# Side-chain swaps in an antibody Fv against Q0ATU2

The starting design is an antibody Fv that finds no dependable resting place on its target, the protein with UniProt accession Q0ATU2. All structures and binding outcomes here are computed from modelled complexes, and none is measured.

Target sequence: MLDKKARIRTSREYRNVFEKGKRLSGRFLIIYYVENALDNNRFGFITNKKIGMAVIRNRIKRQLRAIVREYQGQVKNKHDIVLVARAGIGKSSFEGMEKDYIAIMKKAGLFARNANKID

Starting design: VH: QVQLVQSGAEVKKPGASVKVSCKASGYTFTEYDINWVRQATGQGLEWMGWMNPNSGNTGYAQKFQGRVTMTRNTSISTAYMELSSLRSEDTAVYYCARDLGYDSGEFYFDYWGQGTTVTVSS VL: QSVLTQPPSVSAAPGQKVTISCSGSSSNIGNNYVSWYQQLPGTAPKLLIYDNNKRPSGIPDRFSGSKSGTSATLGITGLQTGDEADYYCGTWDSSLSAGYVFGGGTKLTVL

Folding the sequences together gives this model.
Amino acid sequence: MLDKKARIRTSREYRNVFEKGKRLSGRFLIIYYVENALDNNRFGFITNKKIGMAVIRNRIKRQLRAIVREYQGQVKNKHDIVLVARAGIGKSSFEGMEKDYIAIMKKAGLFARNANKID
Amino acid sequence: QVQLVQSGAEVKKPGASVKVSCKASGYTFTEYDINWVRQATGQGLEWMGWMNPNSGNTGYAQKFQGRVTMTRNTSISTAYMELSSLRSEDTAVYYCARDLGYDSGEFYFDYWGQGTTVTVSS
Amino acid sequence: QSVLTQPPSVSAAPGQKVTISCSGSSSNIGNNYVSWYQQLPGTAPKLLIYDNNKRPSGIPDRFSGSKSGTSATLGITGLQTGDEADYYCGTWDSSLSAGYVFGGGTKLTVL
């Protein structure tokens, strides 16, 4: 579970990331990210109705939060990051979502040096 | 079947620019990144950067930052790499390669173009 | 200057086994998956191994990969004259100038 301080909470905070941030698409995820003025990172999660019913969307949100929590100590500080689930994500495995997240975050330059879950 | 077909050989003078094309077929062009890799004669492979065809976003190796531009035209499934301010040490074979790292969490290049020779000489 | 160190050359007779090493650091091999590429003379590179030890479809099982700490190894058994090529390891480097890096390459000669 992400700490209260590590959550994007308000519509204004989300809008700032979408309007001023960079966008990078993966196979199952899109990330939007922007530097913030804080000492920490904040994460937001969006699953829209095209993904499926509420039970499916809630499962995907839980899985994405678990992935982010596992790698959060490895993310460069001072960023607001929004994860948007793509329509096909419901057919992916947890491992597939995790691999997509890792690839996107590496390409975005958001992982700190030596940041990896693997070994 | 996946193919990446590159434009033909180029001969350029120092200070000029070169633009190499890479036409993709056999897959949905916007679903995979295109990377560019070069190889000088008798030397190893050197990664230049990645380009996401869906968004147009790029990431360049530091050595090429400021000299390289990677673009695409999604309507014809074609990626482009332009290198400016050419020097003799830019003489190399330039490859485009498809990035499949999303499924593995890592980058690797599963399909490669045939290469484009760029010669920079006076 | 290659970030990943490979021997410049290796050789062995047909039918024998050879290994090719790739040495890096925690910012590359240590924390990222390794791939191997085969480059036959006059051709583009071809993916041989990904995710440290996995083979793409069409690559025979006499090609194998492994990783330990900050080193990776490509193994080739049952050597054939058609295996004579340059071999490159590659991985993501997560250092300050994050990007993909290749080893310097190893020329395999089948005698």

Binder residues carry H: for the heavy chain or L: for the light chain, and residues without a prefix belong to the target. Numbering runs sequentially along each chain and follows no antibody scheme. Each variant is built on the best design so far, the incumbent, and compared with it.

## Variant 1: H:Y102S/H:F107L/L:N31L

With these swaps, the binder is predicted to hold the target just as poorly as before. Two CDR-H3 aromatics shrink and a CDR-L1 amide turns hydrophobic. Neither version settles into a credible pose, so there are no contacts to compare, and the starting design stays.

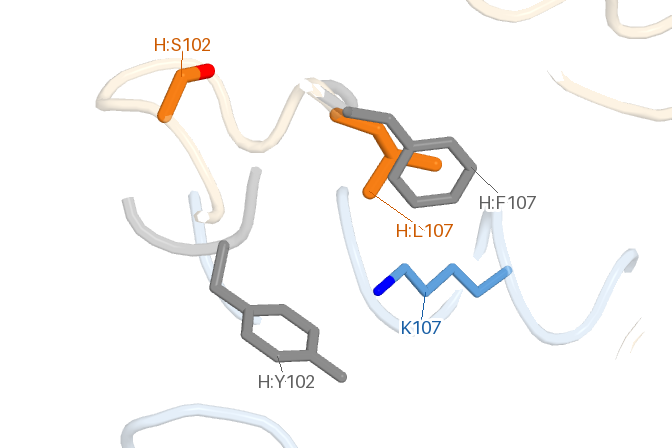
H:Y102S/H:F107L near target Lys107, with the old binder laid onto the new pose, old side chains in gray, new ones in orange and target residues in blue. These views use one predicted model apiece and draw its polar contacts as dashes; the text counts only contacts that most of the models share.

## Variant 2: H:E31S/H:E106D

With this pair, the modelled complex seems just as loosely bound. CDR-H1 gives up a negative charge and an acidic side chain in CDR-H3 shortens, but the placement of the Fv remains uncertain. Neither swap is kept.

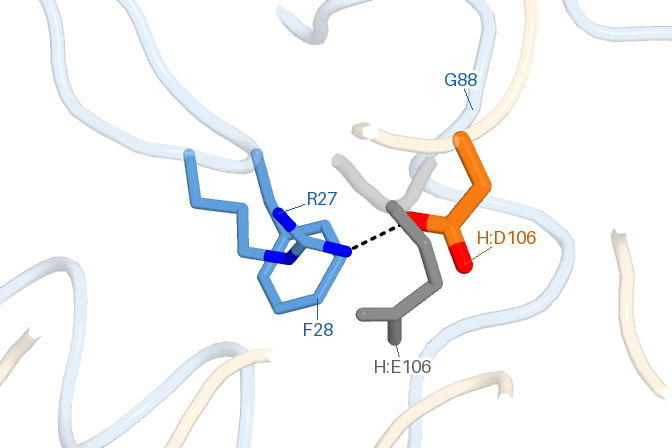
H:E106D near target Arg27, Phe28 and Gly88, with the old binder laid onto the new pose.

## Variant 3: H:E31N/H:N54D/H:N57D/L:N31S

The predicted effect on affinity is strongly beneficial. A defined pose appears, with CDR-H2 against a basic patch. H:Asp54 forms a salt bridge with Arg86 in a target loop. H:Asp57 lies along a target strand, where it pairs with Arg23, rests on Leu24 and hydrogen-bonds to the Ser25 backbone.

In CDR-H1, the backbone of H:Asn31 hydrogen-bonds to Arg27. In CDR-L1, L:Ser31 sits against Asn114 and bonds to its backbone. Turning neutral amides into carboxylates opposite arginines is a plausible source of the gain, although no single swap can take the credit. All four pass into the new incumbent.

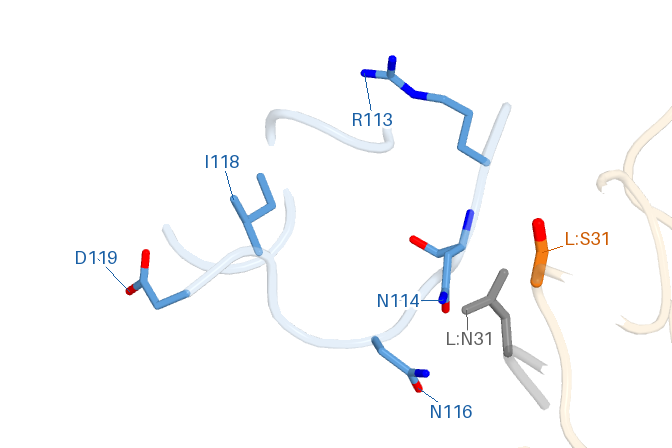
L:N31S beside target Arg113, Asn114, Asn116, Ile118 and Asp119.

## Variant 4: H:N31S/L:S31A/L:L96I

Swapped into the incumbent, these changes leave predicted binding about the same. H:Ser31 keeps the bond to Arg27, as suits a contact made through the binder's backbone. L:Ala31 has no hydroxyl to offer Asn114 and leans on Arg113 instead. L:Ile96 grazes Lys76, where the leucine has no lasting contact.

Elsewhere, L:Ser94 comes to rest on Ala112 and H:Asp57 loses its salt bridge with Arg23. The gains and losses may cancel, or each may matter little. The incumbent stays.

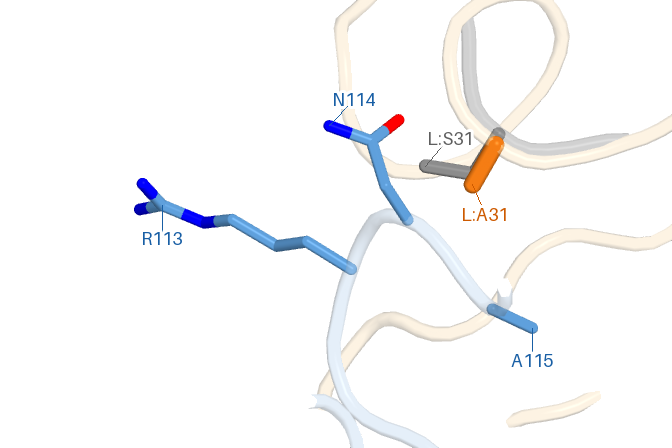
L:S31A beside target Arg113, Asn114 and Ala115.

## Variant 5: H:T30E/H:N31S

With these CDR-H1 swaps, the binder appears in the model to grip the target about as tightly. Neither H:Thr30 nor H:Glu30 engages the target steadily, so the added charge finds no partner. H:Ser31 preserves the backbone bond to Arg27.

On the light chain, L:Ser26 now touches and hydrogen-bonds to Asn114 and L:Ser27 meets Arg113, while L:Ser31 loses its packing against Asn114. The swaps are not carried forward.

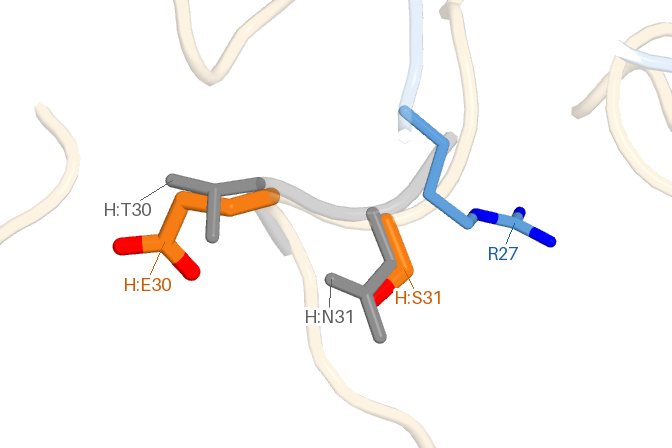
H:T30E/H:N31S beside target Arg27.

## Variant 6: H:N31S/H:D57S

With this pair, the predicted complex seems about as tightly bound. H:Ser31 only brushes Arg27. H:Ser57 trades the aspartate's salt bridge and its contacts with Leu24 and Ser25 for a hydrogen bond to the Arg23 backbone. The charge pair with Arg23 therefore looks dispensable, perhaps because a small polar residue can still engage the strand. The incumbent is unchanged.

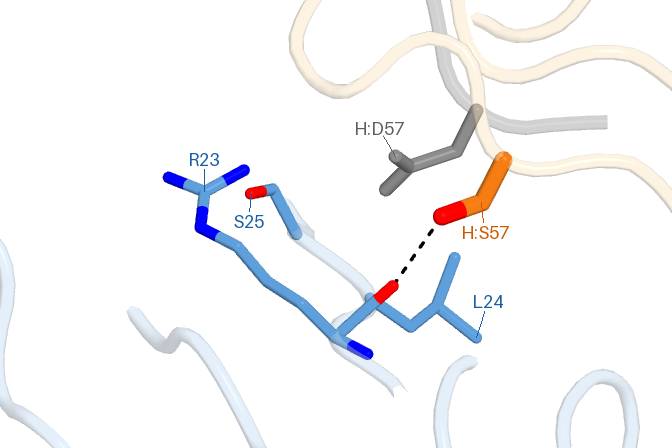
H:D57S beside target Arg23, Leu24 and Ser25.

## Variant 7: H:N31S/H:S55Y

The expected effect on affinity is severely detrimental. In the incumbent, H:Ser55 skims Arg23 and Ser25 from between the CDR-H2 aspartates, whereas the variant has no reliable pose. Since H:N31S is tolerated in earlier variants, suspicion falls on the tyrosine, whose ring may not fit so close to the strand. It is not tested alone, and both swaps are dropped.

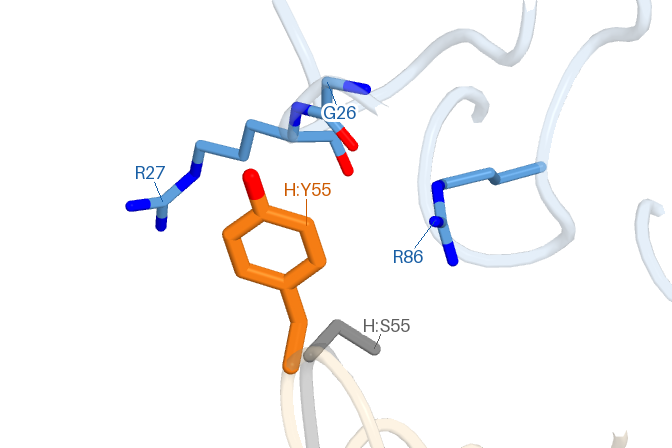
H:S55Y near target Gly26, Arg27 and Arg86, with the old binder laid onto the new pose.

## Variant 8: H:L100S/L:S31A

Swapped into the incumbent, this pair boosts predicted binding. In CDR-H3, neither H:Leu100 nor H:Ser100 makes a persistent target contact. L:Ala31 stays against Asn114 but gives up the serine's hydrogen bond.

These contacts do not explain the gain. L:S31A also appears in the neutral variant 4, so an indirect effect of H:Ser100 on loop shape is possible but unproven. Both swaps enter the incumbent.

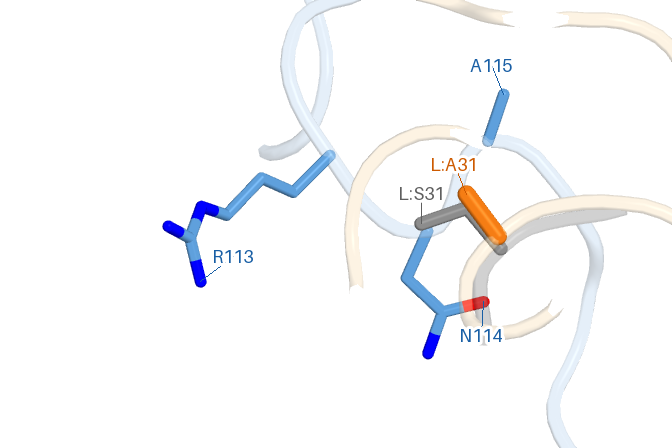
L:S31A with target Arg113, Asn114 and Ala115.

## Variant 9: H:N31S/H:S100Q/L:A31S

With these swaps, the binder is predicted to hold the target slightly less tightly. H:Ser31 retains the backbone bond to Arg27, and H:Gln100, like the serine it replaces, has no stable partner on the target. L:Ser31 recovers the hydrogen bond to the Asn114 backbone. The contacts leave the small decline unexplained, and they show that a restored hydrogen bond need not mean a better design. The incumbent stays.

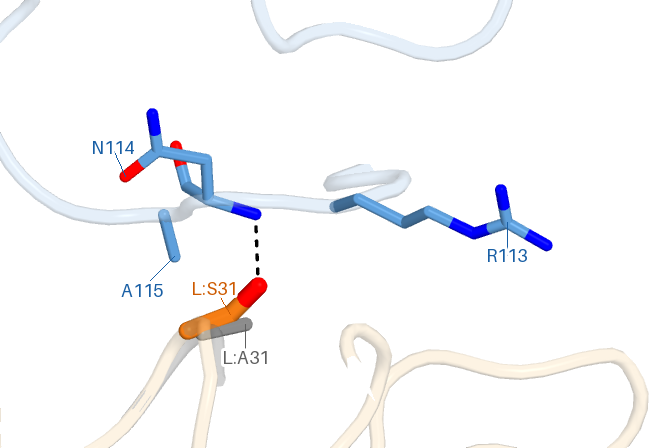
L:A31S beside target Arg113, Asn114 and Ala115.

## Variant 10: H:W50E/H:G105Y/L:A31Y

With this set, the modelled complex seems far more loosely bound. In the incumbent, H:Trp50 lies against Leu24 and Lys107, the H:Gly105 backbone bonds to Lys106, and L:Ala31 touches Asn114. The variant cannot be placed with any certainty.

Glutamate removes a broad nonpolar surface, and replacing glycine may restrict the shape of CDR-H3. Either could be costly, but the three swaps cannot be separated here. None is kept.

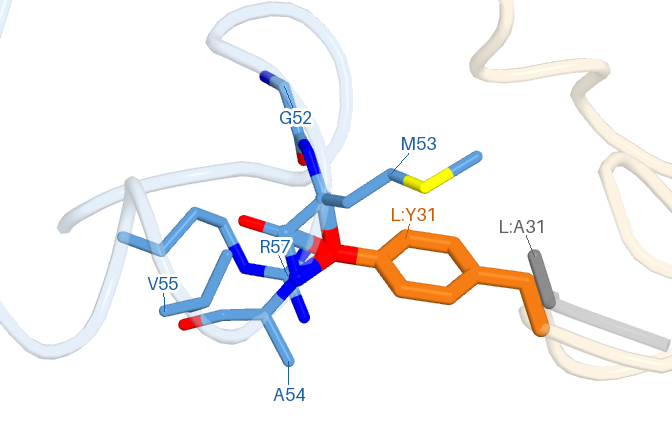
L:A31Y near target Gly52, Met53, Ala54, Val55 and Arg57, with the old binder laid onto the new pose.

## Variant 11: H:N31S/H:S100V/L:S27D/L:A31Y/L:Y33S

The computed effect on affinity is slightly beneficial. Where L:Ala31 meets only Asn114, L:Tyr31 spreads across Gln74, Phe111, Ala112 and Arg113, and hydrogen-bonds to Gln74 and the Ala112 backbone. A ring tipped with a hydroxyl suits this partly polar surface, where a target helix meets a loop.

Meanwhile, L:Y33S gives up packing against Asp119, and L:Asp27 gains only a glancing contact with Arg113. H:Ser31 keeps the Arg27 bond, and H:Val100 makes no lasting contact. The new tyrosine plausibly outweighs the lost one, though neither is isolated. All five swaps are carried forward.

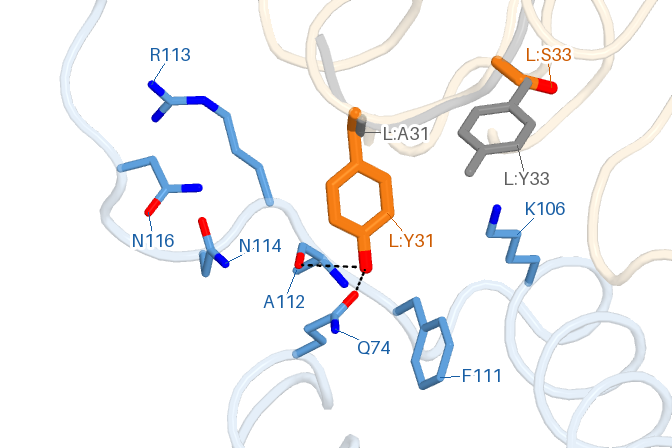
L:A31Y/L:Y33S with target Gln74, Lys106, Phe111, Ala112, Arg113 and Asn114.

## Variant 12: L:S33T

Swapped into the incumbent, L:S33T does not appreciably alter predicted binding. Neither serine nor threonine holds on to the target here. Hydrogen bonds appear elsewhere, between the L:Gly30 backbone and Arg113 and between L:Trp92 and the Lys106 backbone, without any clear benefit. The incumbent keeps L:Ser33.

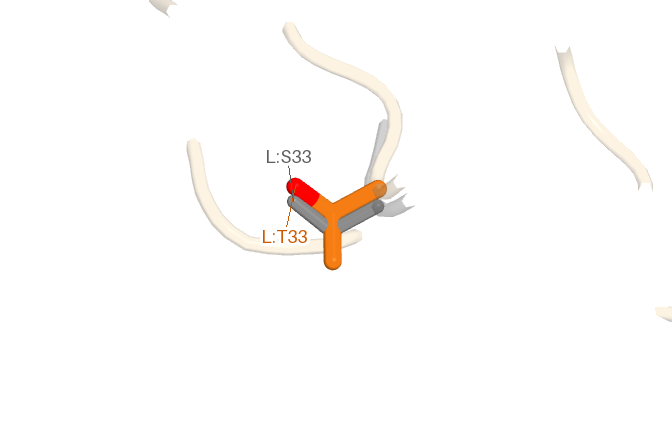
L:S33T, with no target residue close enough to be drawn.

## Variant 13: L:W92D/L:S94I/L:A98Y

With these CDR-L3 swaps, the binder is expected to hold the target far less tightly. In the incumbent, L:Trp92 lies against Lys106 and Lys107 on a target helix. L:Ser94 lightly touches Phe111, and L:Ala98 just reaches Lys106 and Gly109.

The variant has no trustworthy pose. Aspartate complements the charge of lysine but cannot cover its long hydrocarbon stem as an indole can, which may explain the loss. Crowding by the two enlarged side chains is also possible. The swaps are discarded.

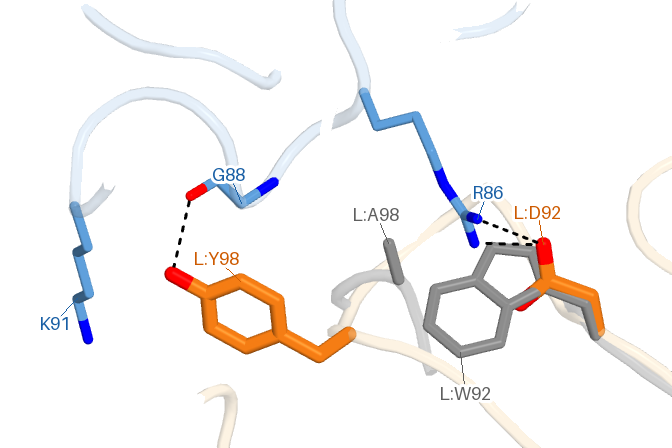
L:W92D/L:A98Y near target Arg86, Gly88 and Lys91, with the old binder laid onto the new pose.

## Variant 14: H:W50D

With H:W50D alone, the predicted complex seems much more loosely bound. H:Asp50 still touches Lys107 and adds a salt bridge to it, but the tryptophan's contact with Leu24 disappears. L:Tyr31 also loses its packing against Ala112, while L:Trp92 gains a hydrogen bond to the Lys106 backbone.

In the incumbent, Lys107 already pairs with H:Asp33 and H:Asp99, so another carboxylate probably adds little in return for the lost nonpolar cover. This reading also fits variant 10, which puts glutamate at the same position. H:Trp50 stays.

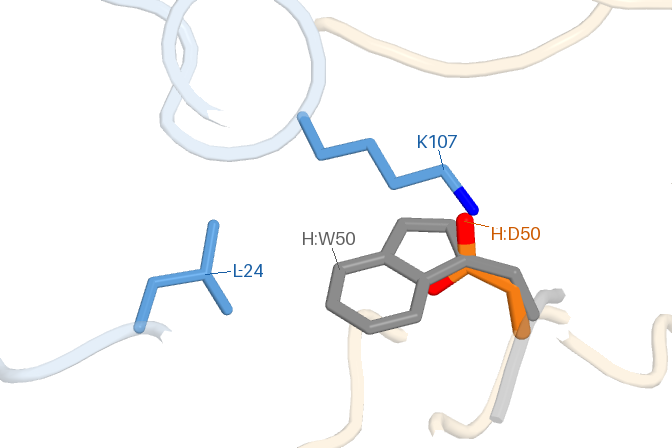
H:W50D beside target Leu24 and Lys107.

## The final design

The best design is variant 11, which is predicted to bind far better than the start and has a confidently modelled interface. Its net swaps are H:E31S/H:N54D/H:N57D/H:L100V and L:S27D/L:N31Y/L:Y33S.

Final design: VH: QVQLVQSGAEVKKPGASVKVSCKASGYTFTSYDINWVRQATGQGLEWMGWMNPDSGDTGYAQKFQGRVTMTRNTSISTAYMELSSLRSEDTAVYYCARDVGYDSGEFYFDYWGQGTTVTVSS VL: QSVLTQPPSVSAAPGQKVTISCSGSSDNIGYNSVSWYQQLPGTAPKLLIYDNNKRPSGIPDRFSGSKSGTSATLGITGLQTGDEADYYCGTWDSSLSAGYVFGGGTKLTVL

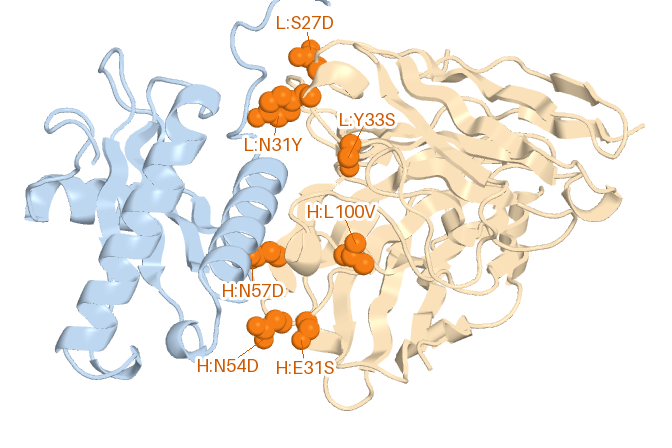
The whole final complex, with the target in pale blue, the binder in pale orange and side chains that differ from the start as orange spheres.

## What this target wants from a binder

The predictions favor acidic side chains placed directly opposite the target's lysines and arginines. H:Asp33 and H:Asp99 pair with Lys107, H:Glu106 with Lys106, H:Asp103 with Arg27, and H:Asp54 with Arg86. H:Asp57 pairs with Arg23, although serine appears to serve about as well. H:Asn52 and L:Asn32 add hydrogen bonds to the Ser25 backbone and Lys106, respectively. H:Ser31 reaches Arg27 through its backbone, as asparagine does there too.

The predictions also favor aromatic packing around those charges. H:Trp50, against Leu24 and Lys107, has the clearest support. L:Trp92 and H:Phe107 cover Lys106 and Lys107, and H:Tyr102 rests on Gly26, Arg27 and Ala103. L:Tyr31 extends the interface to Gln74 and the loop from Phe111 to Arg113, as part of a small predicted gain.

The models argue against trading either interface tryptophan for an acid, even beside a lysine. They also suggest keeping H:Ser55, H:Gly105, L:Ser94 and L:Ala98 small, although that evidence comes only from combined swaps.